Nanobody variants against Cag_1190

The target was the nucleoid-associated protein Cag_1190 from Chlorobium chlorochromatii.

Target sequence: MAMPNLGDMMKQIQQAGEKMQEVQKQLERLVAHGEAGGGMVKATVSGKQKLLSLAIDPEIMDDYEMVQDLVVAAVNSALDASLKLAQDEIGKVTGGMMNPTELLKNLNLGQ

Starting nanobody, numbered sequentially along the chain: QWQLVESGGGLVQAGGSLRLSCTASGFISELFDVGWYRQTAGNEREWVAFIFSSGKTRYADSVKGRFTISRDNAKNTVYLQMNSLKPEDTAVYYCAAEYISGGMPYYYWGQGTPVTVSS

The two are predicted to dock like this:
């Protein structure tokens, strides 16, 4: 039974930190889309779950309650897509060495 | 199993008319927003006409005045009446039901029915 080496532990911590930074950098570059109302509202979100833009079809602008409901739905759809993209990107960057779901929880990005 | 089935597509001369039907095999189309979409090769699917659960309707500018969407809840069917058809209306037409619950949209798609408008 080998005793843990402090130097080896510190190297592992550094390597994990570097992977975490790489994951965050890649997630910032990802874009996910969501829509509602047949595409009359479209939302764009980053891989870090930041809302980047909304597009609302003028056809529905006369009904503010409908707009509100469709915007919520489109944004939530985009956020769900963003989570899936982040999970996939974590798999690519880490070569499958890290649990995407657990890593996203540590980054406060996921379920 | 809940499914949507489109019918009524085909070949028609420019200026002619077709009526597409979208029938749900399961429960309660009145709780769903239902739309017709179309897609040509190499392009994204575009919405054409939409009927909300409230009964409100919306149309894309390219079809206003020519297409009419309607709902028959007793038959679990949504119709798209397409009049004054143009070659530009040639596409595969899809029916989709949208259910928004807890602020999330859920979509159920039909298989599509091709429409060809000849000049």

All structures and outcomes here were computed predictions, and none was measured in an experiment.

1. With F52Y introduced, predicted binding stayed about the same. Phe52, in the binder's CDR2, had rested against target Met40, Met66 and Leu70. Tyrosine kept Met66 and met target loop residue Gly37, hydrogen bonding to its backbone, but gave up Met40 and Leu70. The new bond may have merely offset the lost packing, and the starting design remained the incumbent.

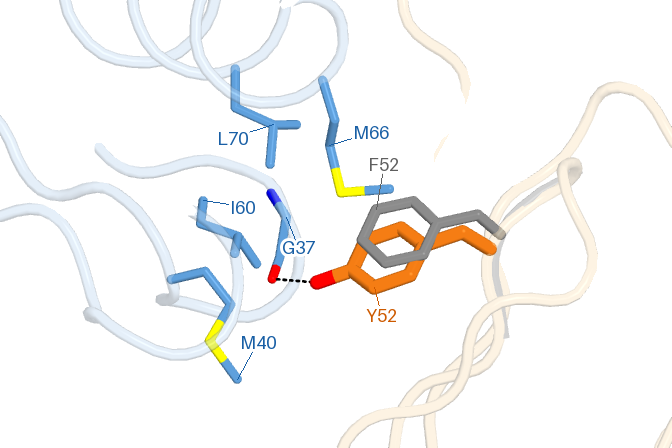
F52Y is shown with the old side chain in gray, the new one in orange, and target Gly37, Met40, Met66 and Leu70 in blue. These views use one predicted model apiece and draw its polar contacts as dashes; some don't hold up in repeat predictions, and the text doesn't count them.

2. D33L with F52Y: predicted binding improved over the incumbent. In CDR1, Asp33 had lacked a steady partner, whereas Leu33 lay against target Gly37. Binder Tyr52 bonded to that glycine's backbone and touched target Met40 and Met66. The pose shifted, bringing binder Phe32 onto target Met66 and Leu70 while some framework contacts fell away. Since F52Y alone had been neutral, the gain probably required Leu33, alone or in cooperation with the tyrosine. Both replacements were carried forward.

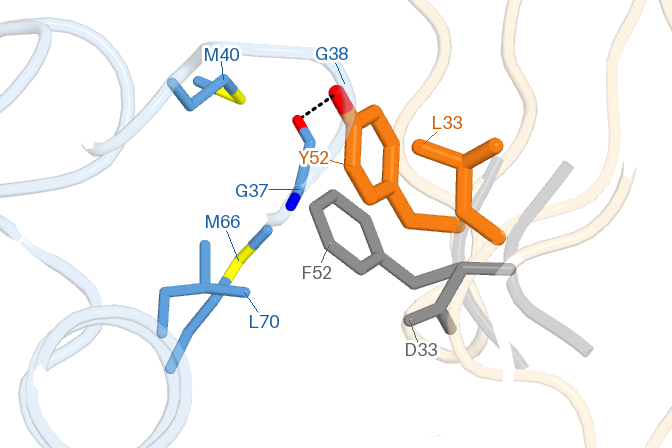
D33L and F52Y are shown with target Gly37, Gly38, Met40, Met66 and Leu70.

3. The K56R variant was predicted to bind about as well as the incumbent and was not kept. Lys56 in CDR2 had formed a salt bridge with target Glu59. Arginine bonded to that residue's backbone, paired with target Asp62 and Asp63, and touched Met66. Either positive side chain appeared to suit this acidic patch.

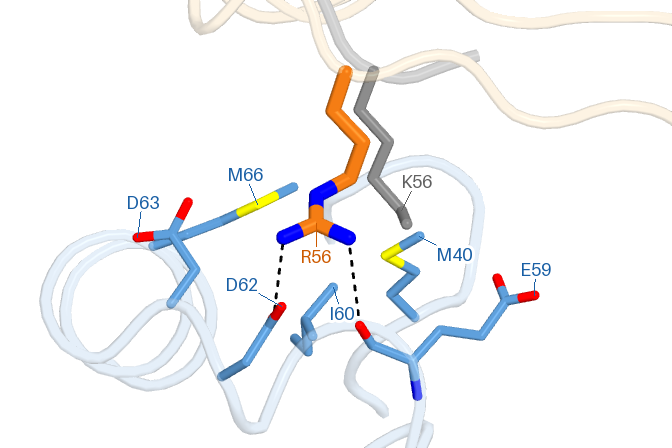
K56R is shown with target Glu59, Asp62, Asp63 and Met66.

4. The change was M104A with Y107I, and the computed verdict was strongly destabilizing for binding. In CDR3, Met104 had touched target Asn76, and Tyr107 had hydrogen bonded to the backbone of target Glu35. Neither new residue held a steady contact, and binder Lys56 lost its salt bridge to target Glu59. This trial could not divide the cost between the replacements, and both were dropped.

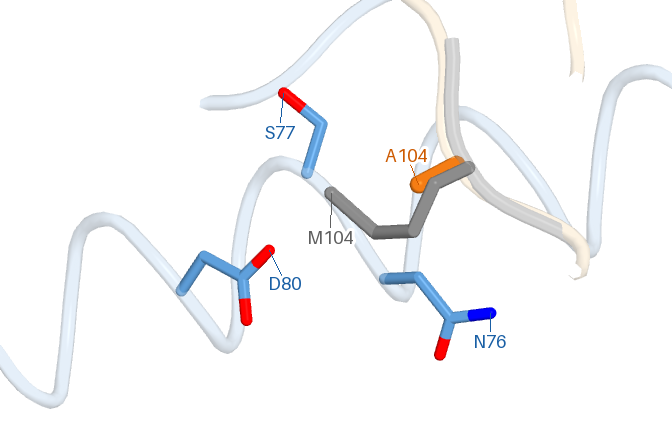
M104A is shown with target Asn76, Ser77 and Asp80.

5. In the M104Y variant, the binder's modelled hold on the target was essentially unchanged. Methionine had reached only Asn76 on the target helix, while tyrosine also covered Ser77 and Asp80 and hydrogen bonded to the latter. The added contacts brought no evident benefit, so Met104 stayed.

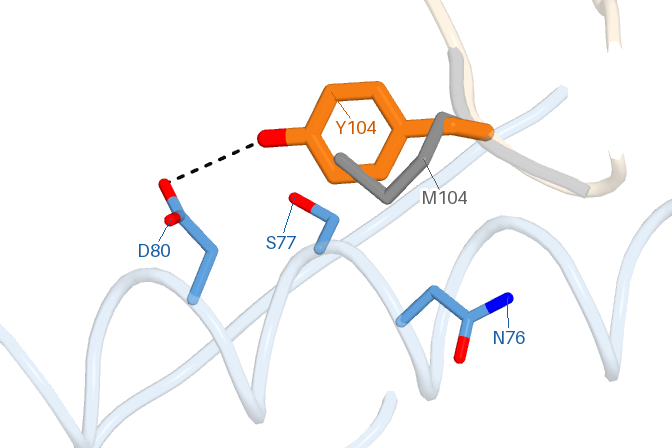
M104Y is shown with target Asn76, Ser77 and Asp80.

6. Introducing P105A impaired predicted binding. Pro105 in CDR3 had sat against target helix residues Ala73 and Ser77, whereas alanine only grazed Ala73, and several CDR2 contacts rearranged. The proline ring probably supplied both a close fit and a restraint on the loop's shape. It was retained.

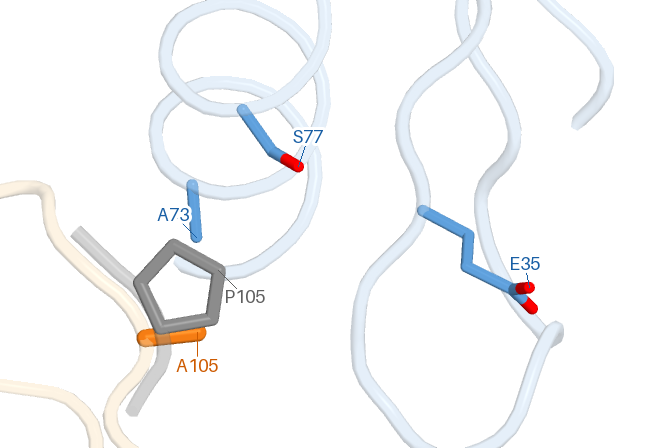
P105A is shown with target Glu35, Ala73 and Ser77.

7. F32M with E98V: predicted binding deteriorated sharply against the incumbent. Binder Phe32 had covered target Met66 and Leu70, while Glu98 in CDR3 had touched target Ala36 and hydrogen bonded to the Gly37 backbone. The variant could not be placed reliably on the target, so its contacts could not show which replacement mattered. Neither was kept.

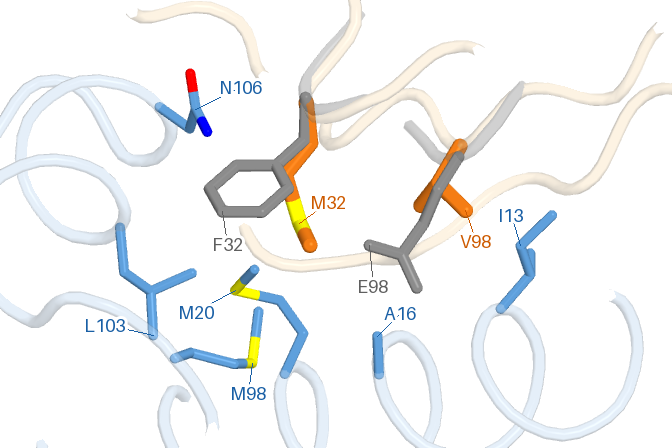
F32M and E98V are shown with target Ile13, Ala16, Met20 and Met98, the old binder superimposed on the new pose.

8. The variant with F32R and G103L was predicted to bind far worse and was discarded. It took a different pose, in which binder Arg32 paired with target Asp69 in place of the nonpolar contacts with Met66 and Leu70. Gly103 in CDR3 had made a backbone hydrogen bond to target Asn76, but leucine found no lasting partner. Charge at a nonpolar patch, bulk at a glycine, or both could have been responsible.

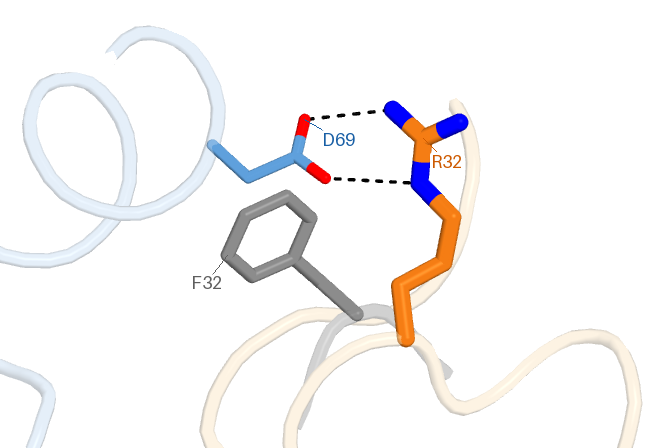
F32R is shown with target Asp69, the old binder superimposed on the new pose.

9. For F50N, the computed verdict was neutral for binding. Phe50 in CDR2 had leaned on target Gly38, which asparagine scarcely reached, and binder Lys56 switched its salt bridge from target Glu59 to Asp62. The aromatic contact seemed dispensable, but the incumbent stood.

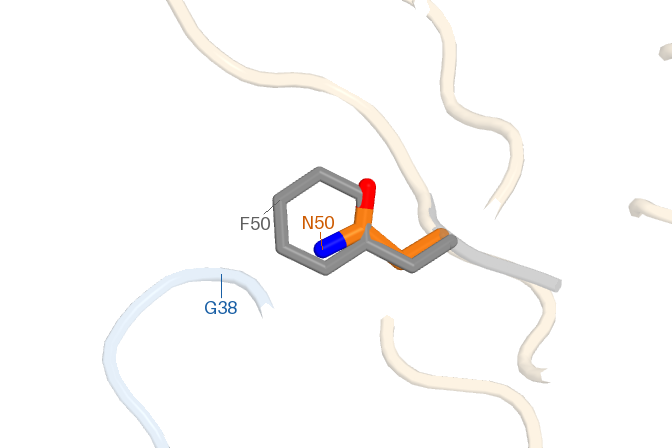
F50N is shown with target Gly38.

10. In the E98I variant, the binder's predicted hold was far weaker. No dependable pose emerged, as in trial 7, but here a single replacement was enough. Isoleucine, like valine, lacked the carboxylate that could accept a hydrogen bond from the backbone of target Gly37. This suggested that binder Glu98 anchored the interface, and it was kept.

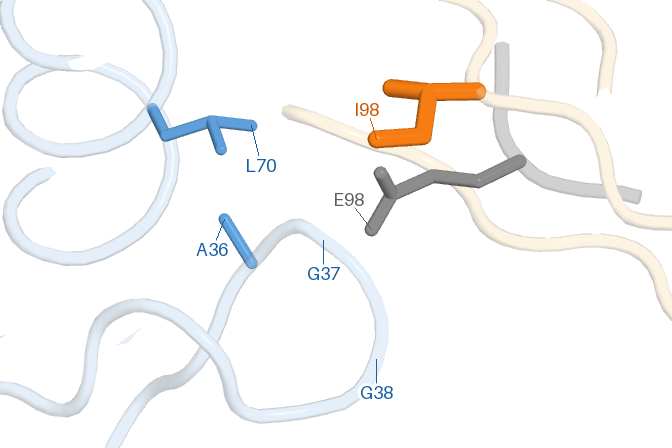
E98I is shown with target Ala36, Gly37, Gly38 and Leu70.

11. With S54N introduced, the prediction was a slight improvement in binding. Ser54 in CDR2 had made no consistent contact. The longer asparagine hydrogen bonded to target Asp63 and touched Met66. Elsewhere, binder Phe32 gained target Asp69, and binder Lys56 lost its salt bridge to target Glu59. The extra polar reach plausibly explained the small gain, and this variant became the incumbent.

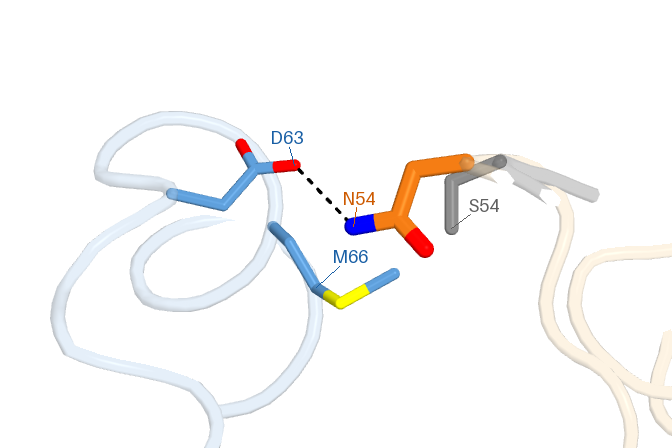
S54N is shown with target Asp63 and Met66.

12. M104S: predicted binding held steady, and the incumbent stayed. Serine only brushed target Asn76, against which methionine had packed. With both tyrosine and serine tolerated, size at binder position 104 seemed to matter little. That made Y107I the likelier cause of the loss in trial 4, although it was never tried alone.

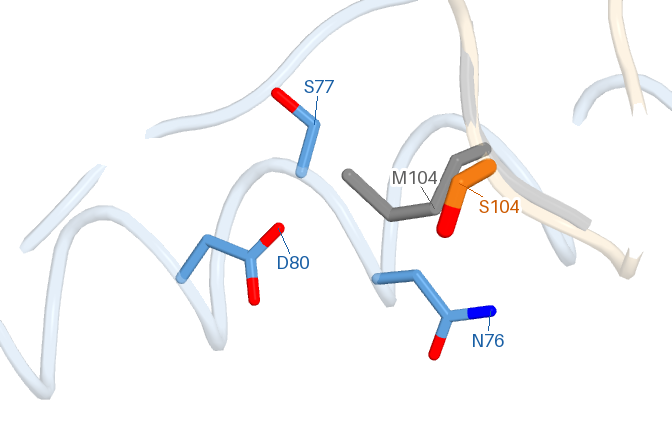
M104S is shown with target Asn76, Ser77 and Asp80.

13. The variant with Y52L and I100Y was expected to bind worse and was set aside. Binder Leu52 kept target Met66 but lost Met40 and Gly37, including the backbone hydrogen bond. In CDR3, Tyr100 preserved isoleucine's contact with target Ala73 and added Asp69. Binder Arg58 also lost target Met40 and its salt bridge to Glu59. A looser CDR2 grip was a plausible cause, but neither replacement was isolated.

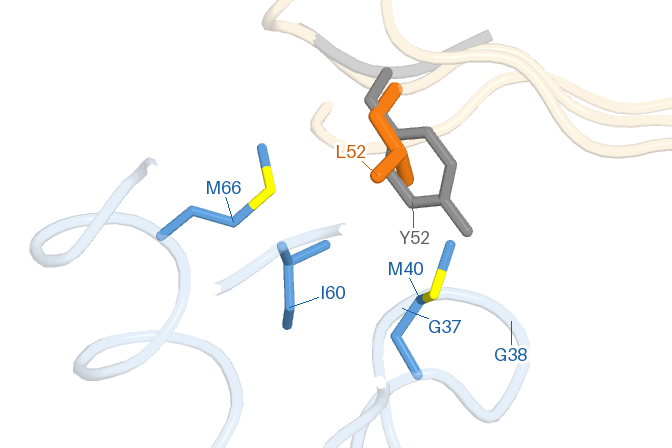
Y52L is shown with target Gly37, Gly38, Met40 and Met66.

14. The replacement F32H was computed to be neutral for binding and was not adopted. Phenylalanine had lain against target Met66 and Asp69, whereas histidine hydrogen bonded to Asp69, perhaps compensating for the lost packing. Binder Tyr107 also lost its bond to target Glu35, which cautioned against attributing the loss in trial 4 to that bond alone.

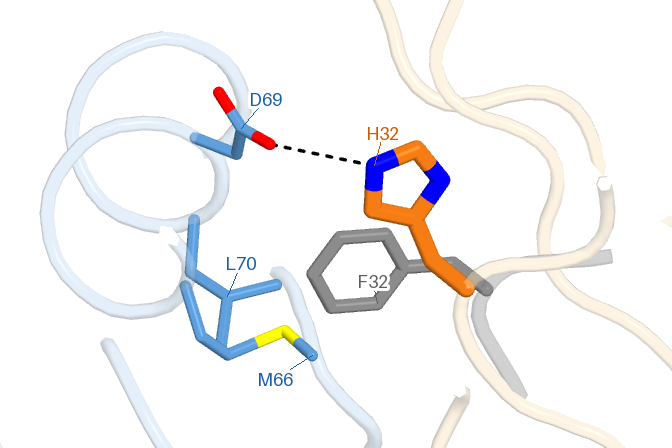
F32H is shown with target Met66, Asp69 and Leu70.

15. In the R58Q variant, the binder's modelled hold was weaker. Arg58 in CDR2 had touched target Met40 and formed salt bridges with Asp57 and Glu59. Glutamine kept Met40 and hydrogen bonded to Glu59, while binder Tyr52 slipped off Met40. A neutral amide apparently could not replace a positive charge beside these acidic residues, so arginine stayed.

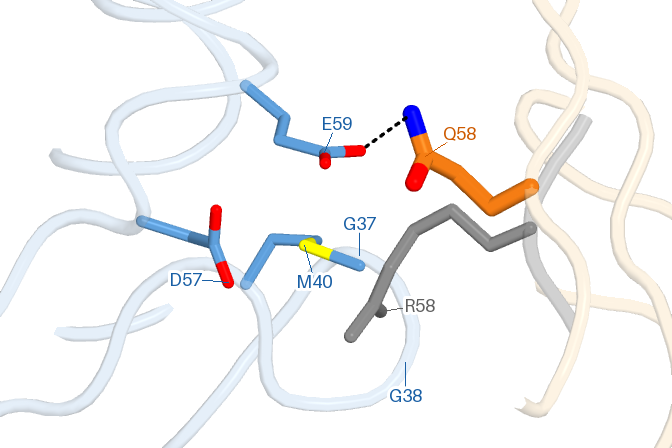
R58Q is shown with target Met40, Asp57 and Glu59.

16. Introducing F32L slightly improved predicted binding. Phenylalanine had contacted target Met66 and Asp69, whereas leucine settled against Met66 and Leu70. Binder Glu98 gained a hydrogen bond to the backbone of target Gly38, although binder Arg58 lost its pairing with target Asp57. The smaller side chain may have fitted the nonpolar face of the helix better, and it was kept.

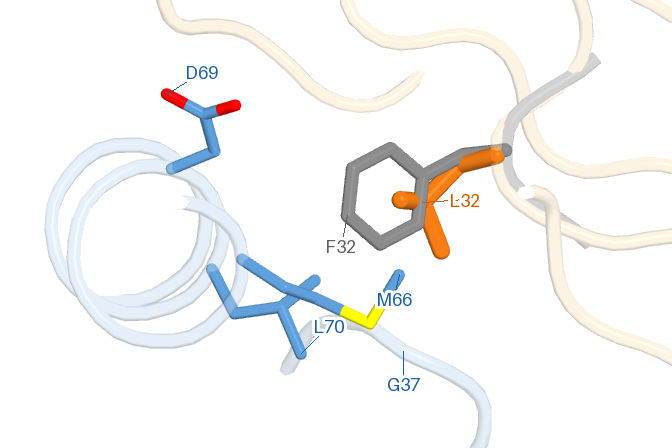
F32L is shown with target Gly37, Met66, Asp69 and Leu70.

The best design overall carried F32L, D33L, F52Y and S54N. It was predicted to bind far better than the start, with moderate confidence in its modelled interface.

Final sequence: QWQLVESGGGLVQAGGSLRLSCTASGFISELLLVGWYRQTAGNEREWVAFIYSNGKTRYADSVKGRFTISRDNAKNTVYLQMNSLKPEDTAVYYCAAEYISGGMPYYYWGQGTPVTVSS

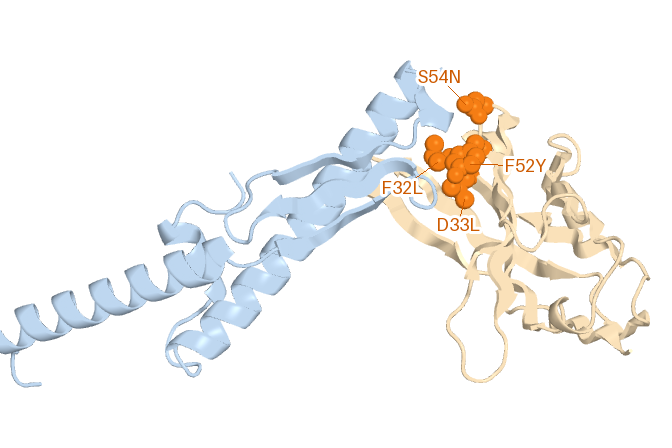
The final complex is shown with the target in pale blue, the binder in pale orange, and the side chains changed by F32L, D33L, F52Y and S54N as orange spheres.

The predictions favored a binder that engaged the backbone of the target's Gly37–Gly38 loop, with hydrogen bonds from Glu98 and Tyr52 and nonpolar cover from Leu33. Against target Met66 and Leu70, they slightly preferred leucine at binder position 32. The target's acidic patch suited a positive charge at binder position 58, lysine or arginine at 56, and asparagine at 54. Along the target helix bearing Ala73 and Ser77, they favored keeping binder Pro105, while binder positions 50 and 104 tolerated the replacements tried. They argued most clearly against a branched nonpolar residue at 98, and also against alanine at 105 and glutamine at 58. The pairs M104A with Y107I, F32R with G103L, and Y52L with I100Y were disfavored too, though their individual effects remained unresolved.